The target is a BldC family transcriptional regulator from Actinomycetes.

Target sequence: MNRIPDPEVLLTPKEVAARFHVNPKTVTRWAKAGKLTAIRTLGGHRRYRESEVLERLREYKEANV

Starting antibody Fv, numbered sequentially along each chain: VH: QVQLQQSGPELVRPGVSVKISCKGSGYTSTNPFVHWVKQSHAKSLEWIGVFNAKRGRVNYNQKFKGRATMTVDKSSSTAYMELARLTSEDSAIYYCARLKKVEGGPNAMGYWGQGTSVTVSS VL: DIVLTQSPASLAVSLGQRATISCRASESVYHGGINYLNWFQQKPGQPPKLLISAASNLVSGVPARFIGSGSGTDFSLNIHPVEEDDTAMYFCQQRDPFSYTFGGGTKLEIK

Predicted complex (target, then binder):
Amino acid sequence: MNRIPDPEVLLTPKEVAARFHVNPKTVTRWAKAGKLTAIRTLGGHRRYRESEVLERLREYKEANV
Amino acid sequence: QVQLQQSGPELVRPGVSVKISCKGSGYTSTNPFVHWVKQSHAKSLEWIGVFNAKRGRVNYNQKFKGRATMTVDKSSSTAYMELARLTSEDSAIYYCARLKKVEGGPNAMGYWGQGTSVTVSS
Amino acid sequence: DIVLTQSPASLAVSLGQRATISCRASESVYHGGINYLNWFQQKPGQPPKLLISAASNLVSGVPARFIGSGSGTDFSLNIHPVEEDDTAMYFCQQRDPFSYTFGGGTKLEIK
């Protein structure tokens, strides 16, 4: 049973911010500080790997349990 | 009750490394996070980073990334923080800290070691 | 990083009176429905001791005369009535998903 792997989902700063319940400018600040890996589009806009974002969100929530 | 016992004072020359230990006992929480905090002579507190012993993940304050190394030996319940290429600005008290469950809210740094004094002198 | 600015840097308060310590954050510390702002007490030669979590949540074993309040960027710790044992440094602390930062501290003395 062979499947073509799903392409990696890329998130905008606004989409990341929604998951963390923060301002999109906060997400950009995190990327500039090297805390999230930003991928630049040809137009220079920032994108983020969903897998990385979800892993960081999971760990953050686990600290609170 | 919960105790975090840190290694003793260090007096070192510039350019060397120091490795501080933090041994836990009496701990009944499943919270796997071990934090390290620097307190300088100006009394300011600065977070160095956290080691997640459950997942083996480390997150460093950017100011210390590349110089600080945090590890845990689960068999001895001992956490370590090594700081390399020391200068006089690294002279400080270093604390390990762990999260305490707080009723009605998120966990917070409620368990602290006694502190390890590091003095870097020429 | 979020900068926490405490004021005053020091204060002297008469026994039995009220002490008020302010903490202001450069960005909101409110996210996910919680104000991630903690208060610590530190006496000489000792590690910090947690007093208040989530802006106003009194930690078990801490006297009820310690009252935290505020939201977003502006927070305060009130101590009333002030007792002799309250002579210490006080720090606010915030956390976001990637880091912790502390305020610069406030020294409280009983005059």
């Amino acid at each position: 049973m062979n499947r073509i792997p799903d392409p990696e989902v890329l998130l905008t700063p606004k989409e990341v911010a929604a998951r963390f319940h923060v301002n999109p400018k906060t997400v950009t600040r995190w990327a500039k500080a090297g805390k999230l890996t930003a991928i630049r589009t040809l137009g220079g806009h920032r994108r983020y790997r969903e897998s990385e974002v979800l892993e960081r969100l999971r760990e953050y929530k686990e600290a609170n349990v | 009750q919960v105790q975090l016992q840190q290694s003793g004072p260090e007096l070192v020359r510039p350019g060397v490394s120091v490795k501080i230990s933090c041994k836990g006992s009496g701990y009944t929480s499943t919270n796997p996070f071990v934090h390290w905090v620097k307190q300088s002579h100006a009394k300011s507190l600065e977070w160095i980073g956290v080691f997640n012993a459950k997942r083996g993940r480390v997150n460093y304050n950017q100011k210390f990334k590349g110089r600080a190394t945090m590890t845990v030996d689960k068999s001895s319940s001992t956490a370590y923080m090594e700081l390399a290429r020391l200068t006089s600005e690294d002279s400080a008290i270093y604390y390990c800290a762990r999260l305490k469950k707080v009723e009605g809210g998120p966990n917070a740094m409620g368990y602290w070691g006694q502190g390890t004094s590091v003095t870097v002198s020429s | 990083d979020i900068v926490l600015t405490q004021s005053p840097a020091s204060l002297a308060v008469s026994l039995g009176q009220r002490a008020t310590i302010s903490c202001r954050a450069s960005e909101s510390v409110y996210h996910g429905g919680i104000n991630y702002l903690n208060w610590f007490q530190q006496k000489p030669g000792q590690p910090p001791k947690l007093l208040i979590s989530a802006a106003s949540n009194l930690v078990s074993g801490v006297p009820a005369r310690f009252i935290g309040s505020g939201s977003g960027t502006d927070f305060s710790l009130n101590i009333h009535p002030v007792e002799e044992d309250d002579t210490a440094m006080y720090f606010c602390q915030q956390r976001d998903p990637f880091s912790y930062t502390f305020g610069g501290g406030t020294k409280l003395e009983i005059k």

All structures and binding effects here are predicted by computation, not measured in a laboratory.

## Variant 1

Problem: What do VH F33W with VL E27S and G32R do?

Solution: Predicted affinity falls. In CDR-L1, VL S27 gives up glutamate's salt bridge to target R29 and hydrogen bond to T26, while VH W33 in CDR-H1 loses target A63. These losses may outweigh the new contacts of VL R32 with target F20, H21 and Y60.

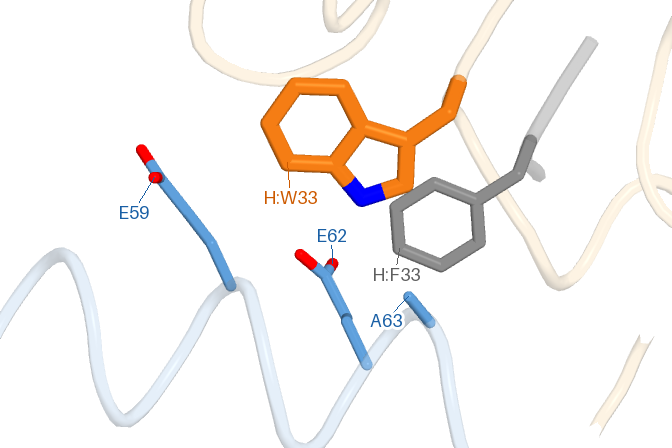
VH F33W near target E59, E62 and A63, with the old side chain gray, the new one orange and the target's residues blue. Each close-up shows one of several predicted models, with close polar atoms joined by dashes; the discussion ignores those that don't recur across predictions.

## Variant 2

Problem: How do VH R55N with VL E27D and F98W fare?

Solution: The variant is expected to be a weaker binder. VH N55 in CDR-H2 cannot form arginine's salt bridge to target E62. VL D27 still pairs with target R29 but no longer reaches T26, and VL W98 in CDR-L3 exchanges target L36 for F20.

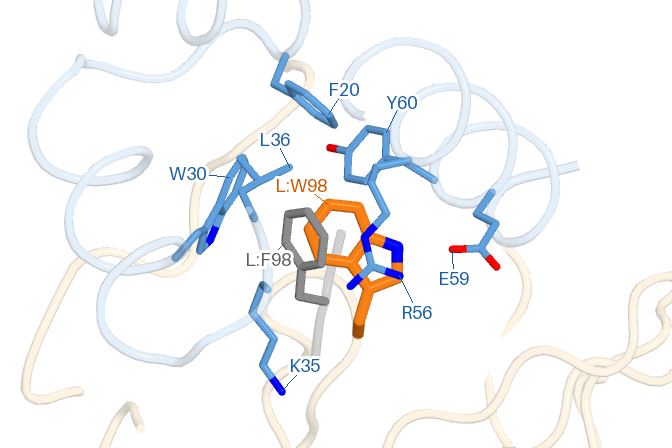
VL F98W among target F20, W30, K35, L36 and R56.

## Variant 3

Problem: What follows from VH R57S with VL R95M and D96V?

Solution: Predicted affinity is about the same. Yet VH 57 in CDR-H2 loses salt bridges to target E55 and E59, while CDR-L3 loses its bonds to target N64 and R29. Relieving repulsion between VH R57 and target R56 may partly compensate.

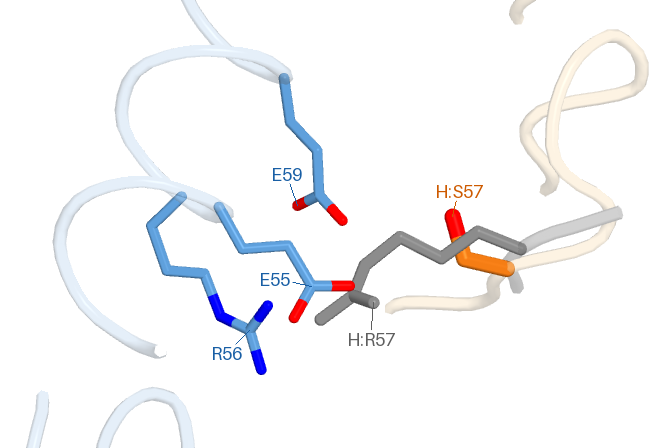
VH R57S beside target E55, R56 and E59.

## Variant 4

Problem: How does binding respond to VH G56D with VL H31R and I34T?

Solution: Predicted affinity rises, and this becomes the parent sequence. VL R31 in CDR-L1 preserves histidine's contact with target V22 and hydrogen bond to Y60, and its longer side chain also reaches target H21. VH 56 and VL 34 have no stable target contacts, so the arginine is the likeliest contributor, though it is not tested alone.

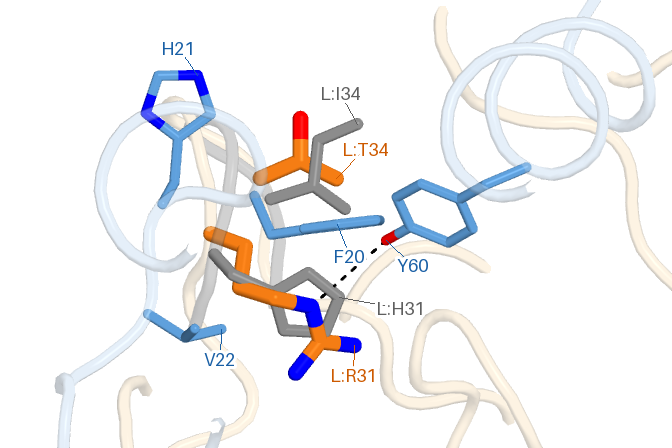
VL H31R and I34T with target F20, H21, V22 and Y60.

## Variant 5

Problem: What is the effect of VL G32S, Y36I and F98I?

Solution: Predicted affinity is much lower, with no reliable model of the complex. In the parent sequence, VL G32 and Y36 only graze the target, whereas VL F98 nestles among target W30, K35, L36 and R56. Branched isoleucine may fit poorly where a flat ring sat.

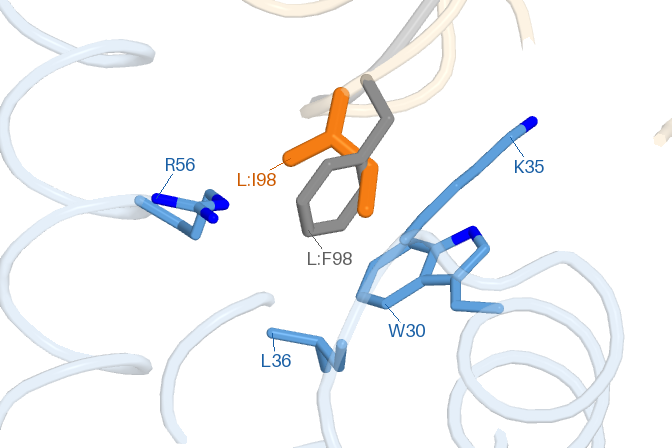
VL F98I with target W30, K35, L36 and R56.

## Variant 6

Problem: What do VH T28V, S29L and G105A change?

Solution: Predicted affinity holds roughly level, and the parent sequence stays. These CDR-H1 and CDR-H3 positions have no lasting target contact before or after, so the added hydrophobic surface presumably finds no partner.

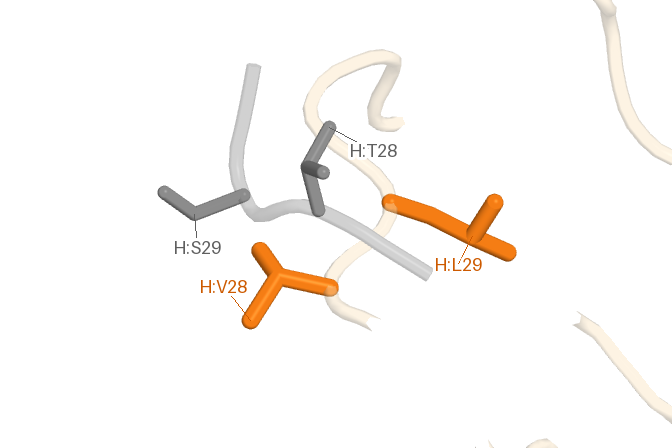
VH T28V and S29L, with no target residue near enough to draw.

## Variant 7

Problem: How do VH R57S and L99I fare with VL R95Q?

Solution: They are predicted to weaken binding. VH S57 again forfeits the salt bridges, and VH I99 in CDR-H3 loses target A63. VL Q95 retains the hydrogen bond to target N64 but releases Y60. Since variant 3 tolerates VH R57S, the accompanying changes probably matter.

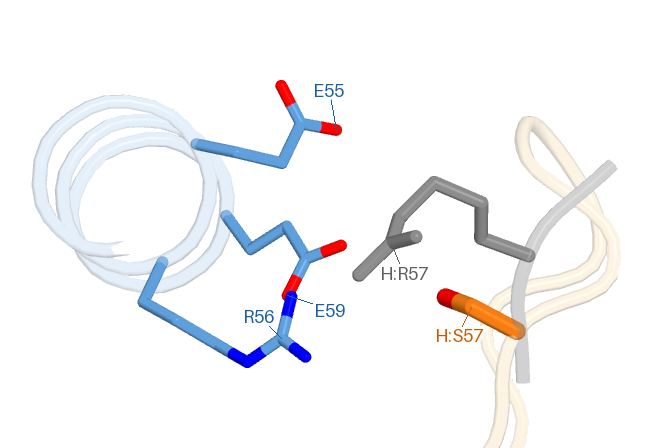
VH R57S near target E55, R56 and E59.

## Variant 8

Problem: What results from VH F33T and R55Y with VL Y36F?

Solution: This is expected to be a much stronger binder and becomes the parent sequence. VH R55 paired with target E62 but lay beside the like-charged R58. Neutral tyrosine hydrogen-bonds to both and rests against target R58, E59 and E62, plausibly suiting this mixed-charge helix better. VH T33 gives up most of phenylalanine's contact and VL F36 remains peripheral, but neither is ruled out as a contributor.

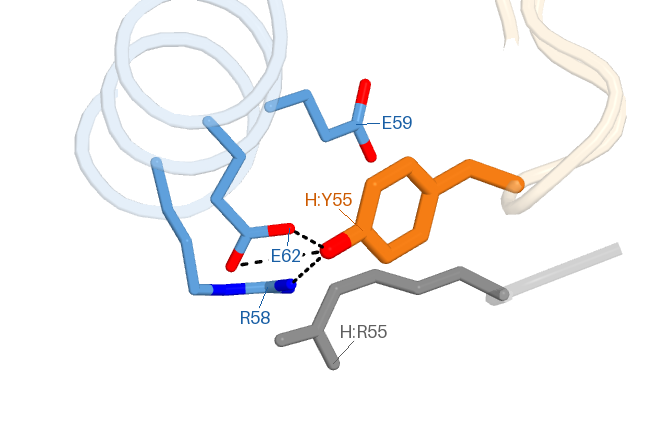
VH R55Y against target R58, E59 and E62.

## Variant 9

Problem: What happens with VH N31E plus VL R31D and F98Y?

Solution: Predicted affinity falls sharply, and the binding position becomes uncertain. The substitutions disturb VH N31, which hydrogen-bonds to the backbone of target A63, and VL R31, which lies against target H21 and V22. The hydroxyl of VL Y98 may also be unwelcome among largely nonpolar neighbours.

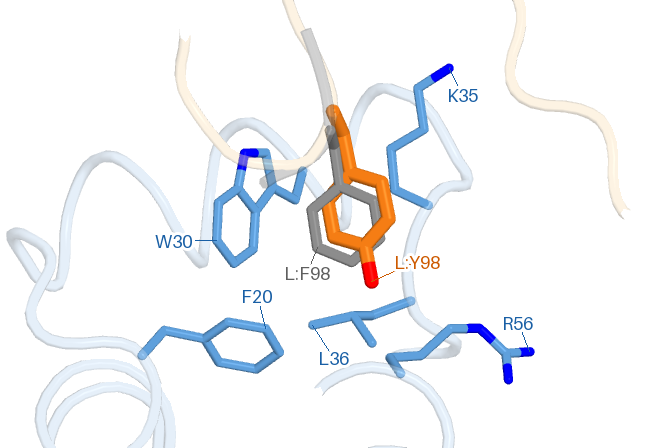
VL F98Y with target F20, W30, K35, L36 and R56.

## Variant 10

Problem: How do VH L99F with VL G32D and F98W compare?

Solution: Predicted affinity is lower. VH F99 stays marginal, and VL D32 gains contact with target H21. VL W98 reaches target Y60 but again loses L36, suggesting that the larger ring sits differently. VH N107 in CDR-H3 also loses its bonds to target A63 and N64.

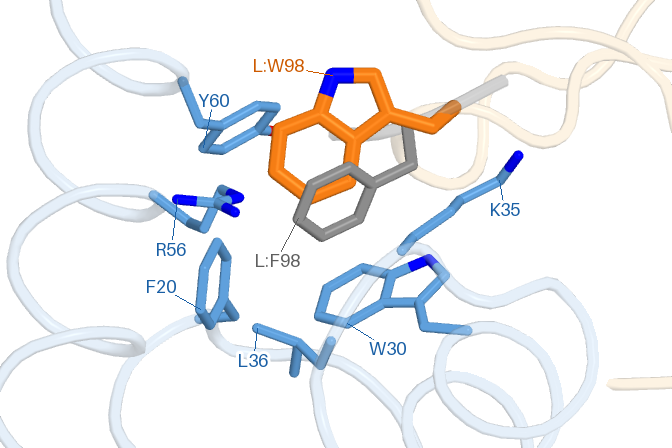
VL F98W among target F20, W30, K35, L36, R56 and Y60.

## Variant 11

Problem: What does VH P106F do alongside VL G32S and F98I?

Solution: The combination is predicted to weaken binding greatly and gives no dependable bound structure. VH P106 only skims target N64, though replacing proline could reshape CDR-H3. The VL pair recurs from variant 5, which casts suspicion on it without separating its members.

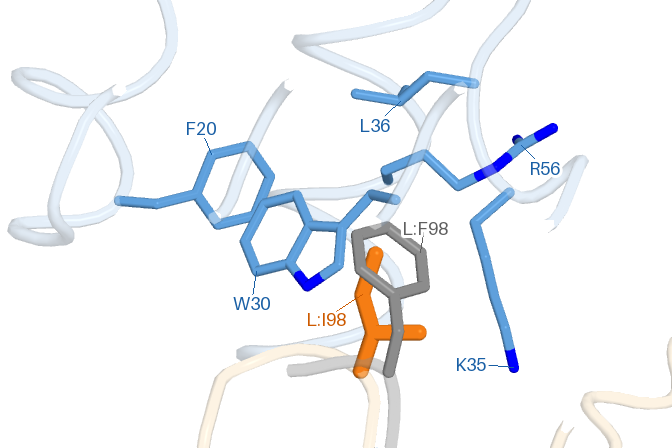
VL F98I near target F20, W30, K35, L36 and R56.

## Variant 12

Problem: What comes of VH R57W and P106D with VL R31Y?

Solution: A far weaker binder is expected, with no trustworthy placement on the target. Tryptophan cannot reproduce the salt bridges of VH R57, and a rigid ring at VL 31 may not follow arginine's path along target H21 and V22. VH D106 also adds charge to CDR-H3.

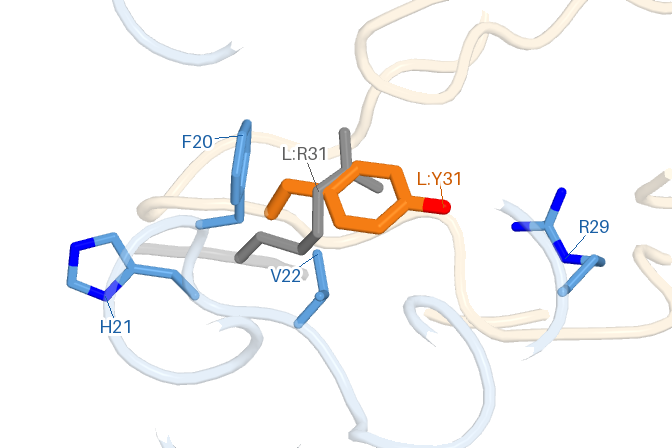
VL R31Y with target F20, H21, V22 and R29.

## Variant 13

Problem: How do VH K54H and N59W fare with VL F98Y?

Solution: Predicted affinity drops steeply. In CDR-H2, VH H54 reduces a salt bridge with target E62 to a hydrogen bond. VH W59 presses against target K35, which loses its bond to the VH Y60 backbone. VL Y98 gains target Y60 and V65 but leaves F20, W30, L36 and R56, apparently displaced from phenylalanine's seat.

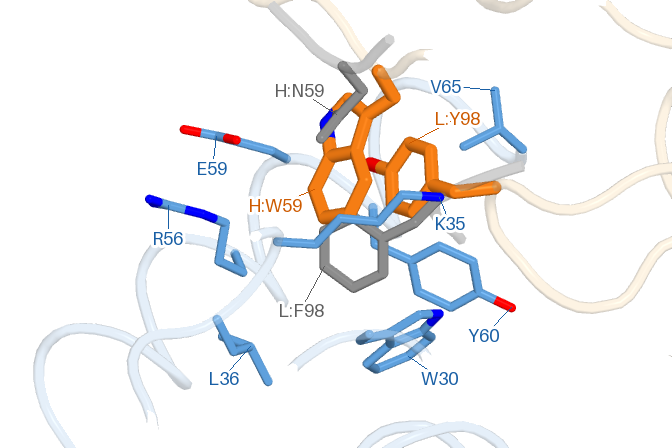
VL F98Y and VH N59W with target W30, K35, L36, R56, Y60 and V65.

## Variant 14

Problem: What is the effect of VH Y55F and R57F with VL F36Y?

Solution: Predicted affinity is far lower, and the bound arrangement is unresolved. The phenylalanines lack the hydroxyl of VH Y55 and the charge of VH R57, probably leaving target E55, R58, E59 and E62 short of polar partners. VL Y36 restores the starting residue at the interface's edge.

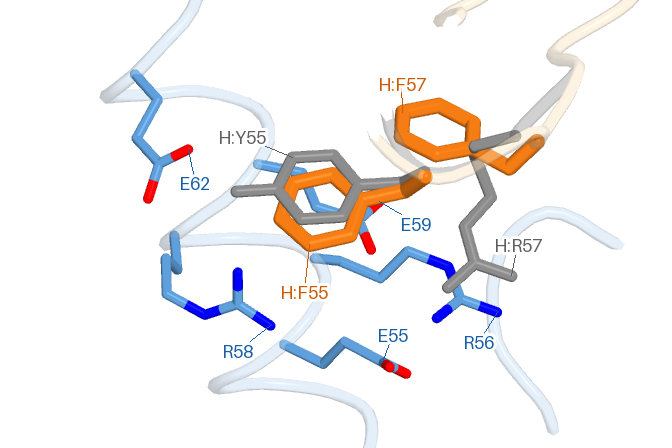
VH R57F and Y55F, overlaid on the parent sequence's pose, with target E55, R56, R58, E59 and E62.

## Variant 15

Problem: What do VH T33S and Y55W with VL F36M do?

Solution: They are predicted to weaken binding substantially. VH W55 still covers target R58, E59 and E62 but loses tyrosine's hydrogen bonds, suggesting that an aromatic surface alone is insufficient. VH S33 and VL M36 alter only marginal contacts.

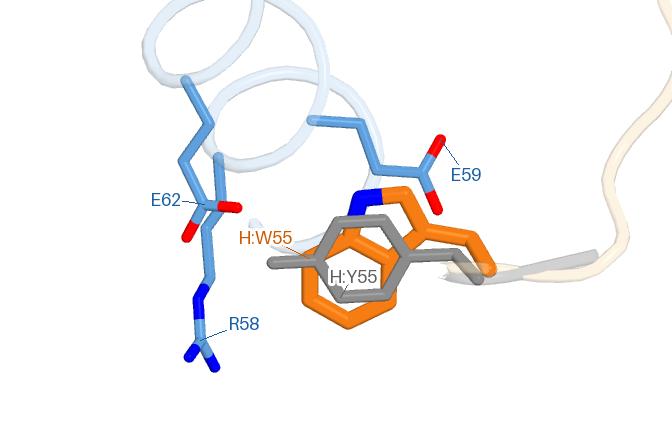
VH Y55W against target R58, E59 and E62.

## Variant 16

Problem: How does binding respond to VH R57Q and N107D with VL R31Y?

Solution: Predicted affinity falls a long way, leaving no credible model of the complex. VH Q57 has no charge to offer target E55 and E59. VH D107 lacks asparagine's amide donor, probably needed for the bond to the target A63 backbone. VL Y31 again replaces the arginine beside target H21 and V22.

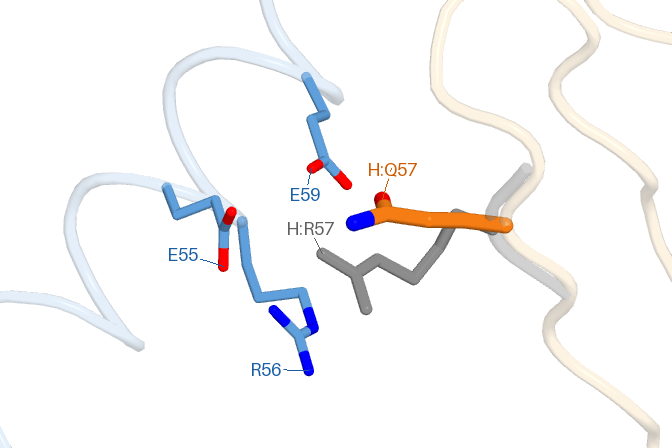
VH R57Q, overlaid on the parent sequence's pose, with target E55, R56 and E59.

## Variant 17

Problem: What follows from VH Y55R and N59W with VL D96S?

Solution: The variant is expected to be a much weaker binder. VH R55 regains the salt bridge to target E62 but again faces the positive R58. VH W59 meets target K35 and R56, and the VH Y60 backbone bond is lost once more. VL S96 drops aspartate's hydrogen bond to target W30.

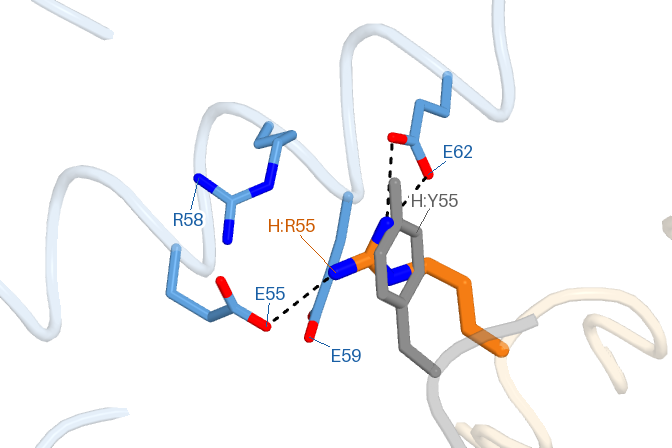
VH Y55R with target E55, R58, E59 and E62.

## What the predictions favor

Variant 8 is the best overall, carrying VH F33T, R55Y and G56D with VL H31R, I34T and Y36F. Its predicted affinity is far higher than the starting antibody's, and its interface is modelled with moderate confidence.

Final sequence: VH: QVQLQQSGPELVRPGVSVKISCKGSGYTSTNPTVHWVKQSHAKSLEWIGVFNAKYDRVNYNQKFKGRATMTVDKSSSTAYMELARLTSEDSAIYYCARLKKVEGGPNAMGYWGQGTSVTVSS VL: DIVLTQSPASLAVSLGQRATISCRASESVYRGGTNFLNWFQQKPGQPPKLLISAASNLVSGVPARFIGSGSGTDFSLNIHPVEEDDTAMYFCQQRDPFSYTFGGGTKLEIK

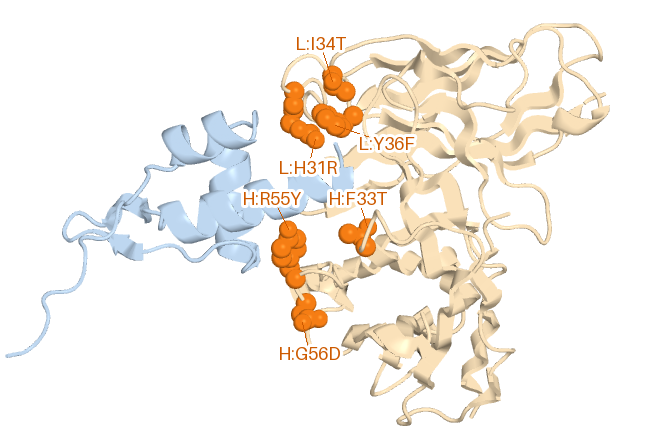
The final complex, with the target pale blue, the binder pale orange and the side chains that differ from the start as orange spheres.

Because the substitutions come in groups, preferences at single positions are inferences. Along the target's charged helix, the predictions favor tyrosine at VH 55, bonding to both target R58 and E62. Positive residues at VH 54 and 57 complement nearby glutamates, although one variant tolerates serine at VH 57. Asparagines at VH 31 and 107 and arginine at VL 95 supply hydrogen bonds around target A63 and N64.

On the target's nonpolar patch around F20, W30 and L36, the predictions favor phenylalanine at VL 98, flanked by VL P97 and the hydrogen-bonding VL D96. They also favor a long arginine at VL 31 and glutamate at VL 27, opposite target R29.

Avoid aromatics at VH 57, tryptophan at VH 59, and replacing VL G32, VL F98 or VH Y55: every variant with such a substitution has lower predicted affinity.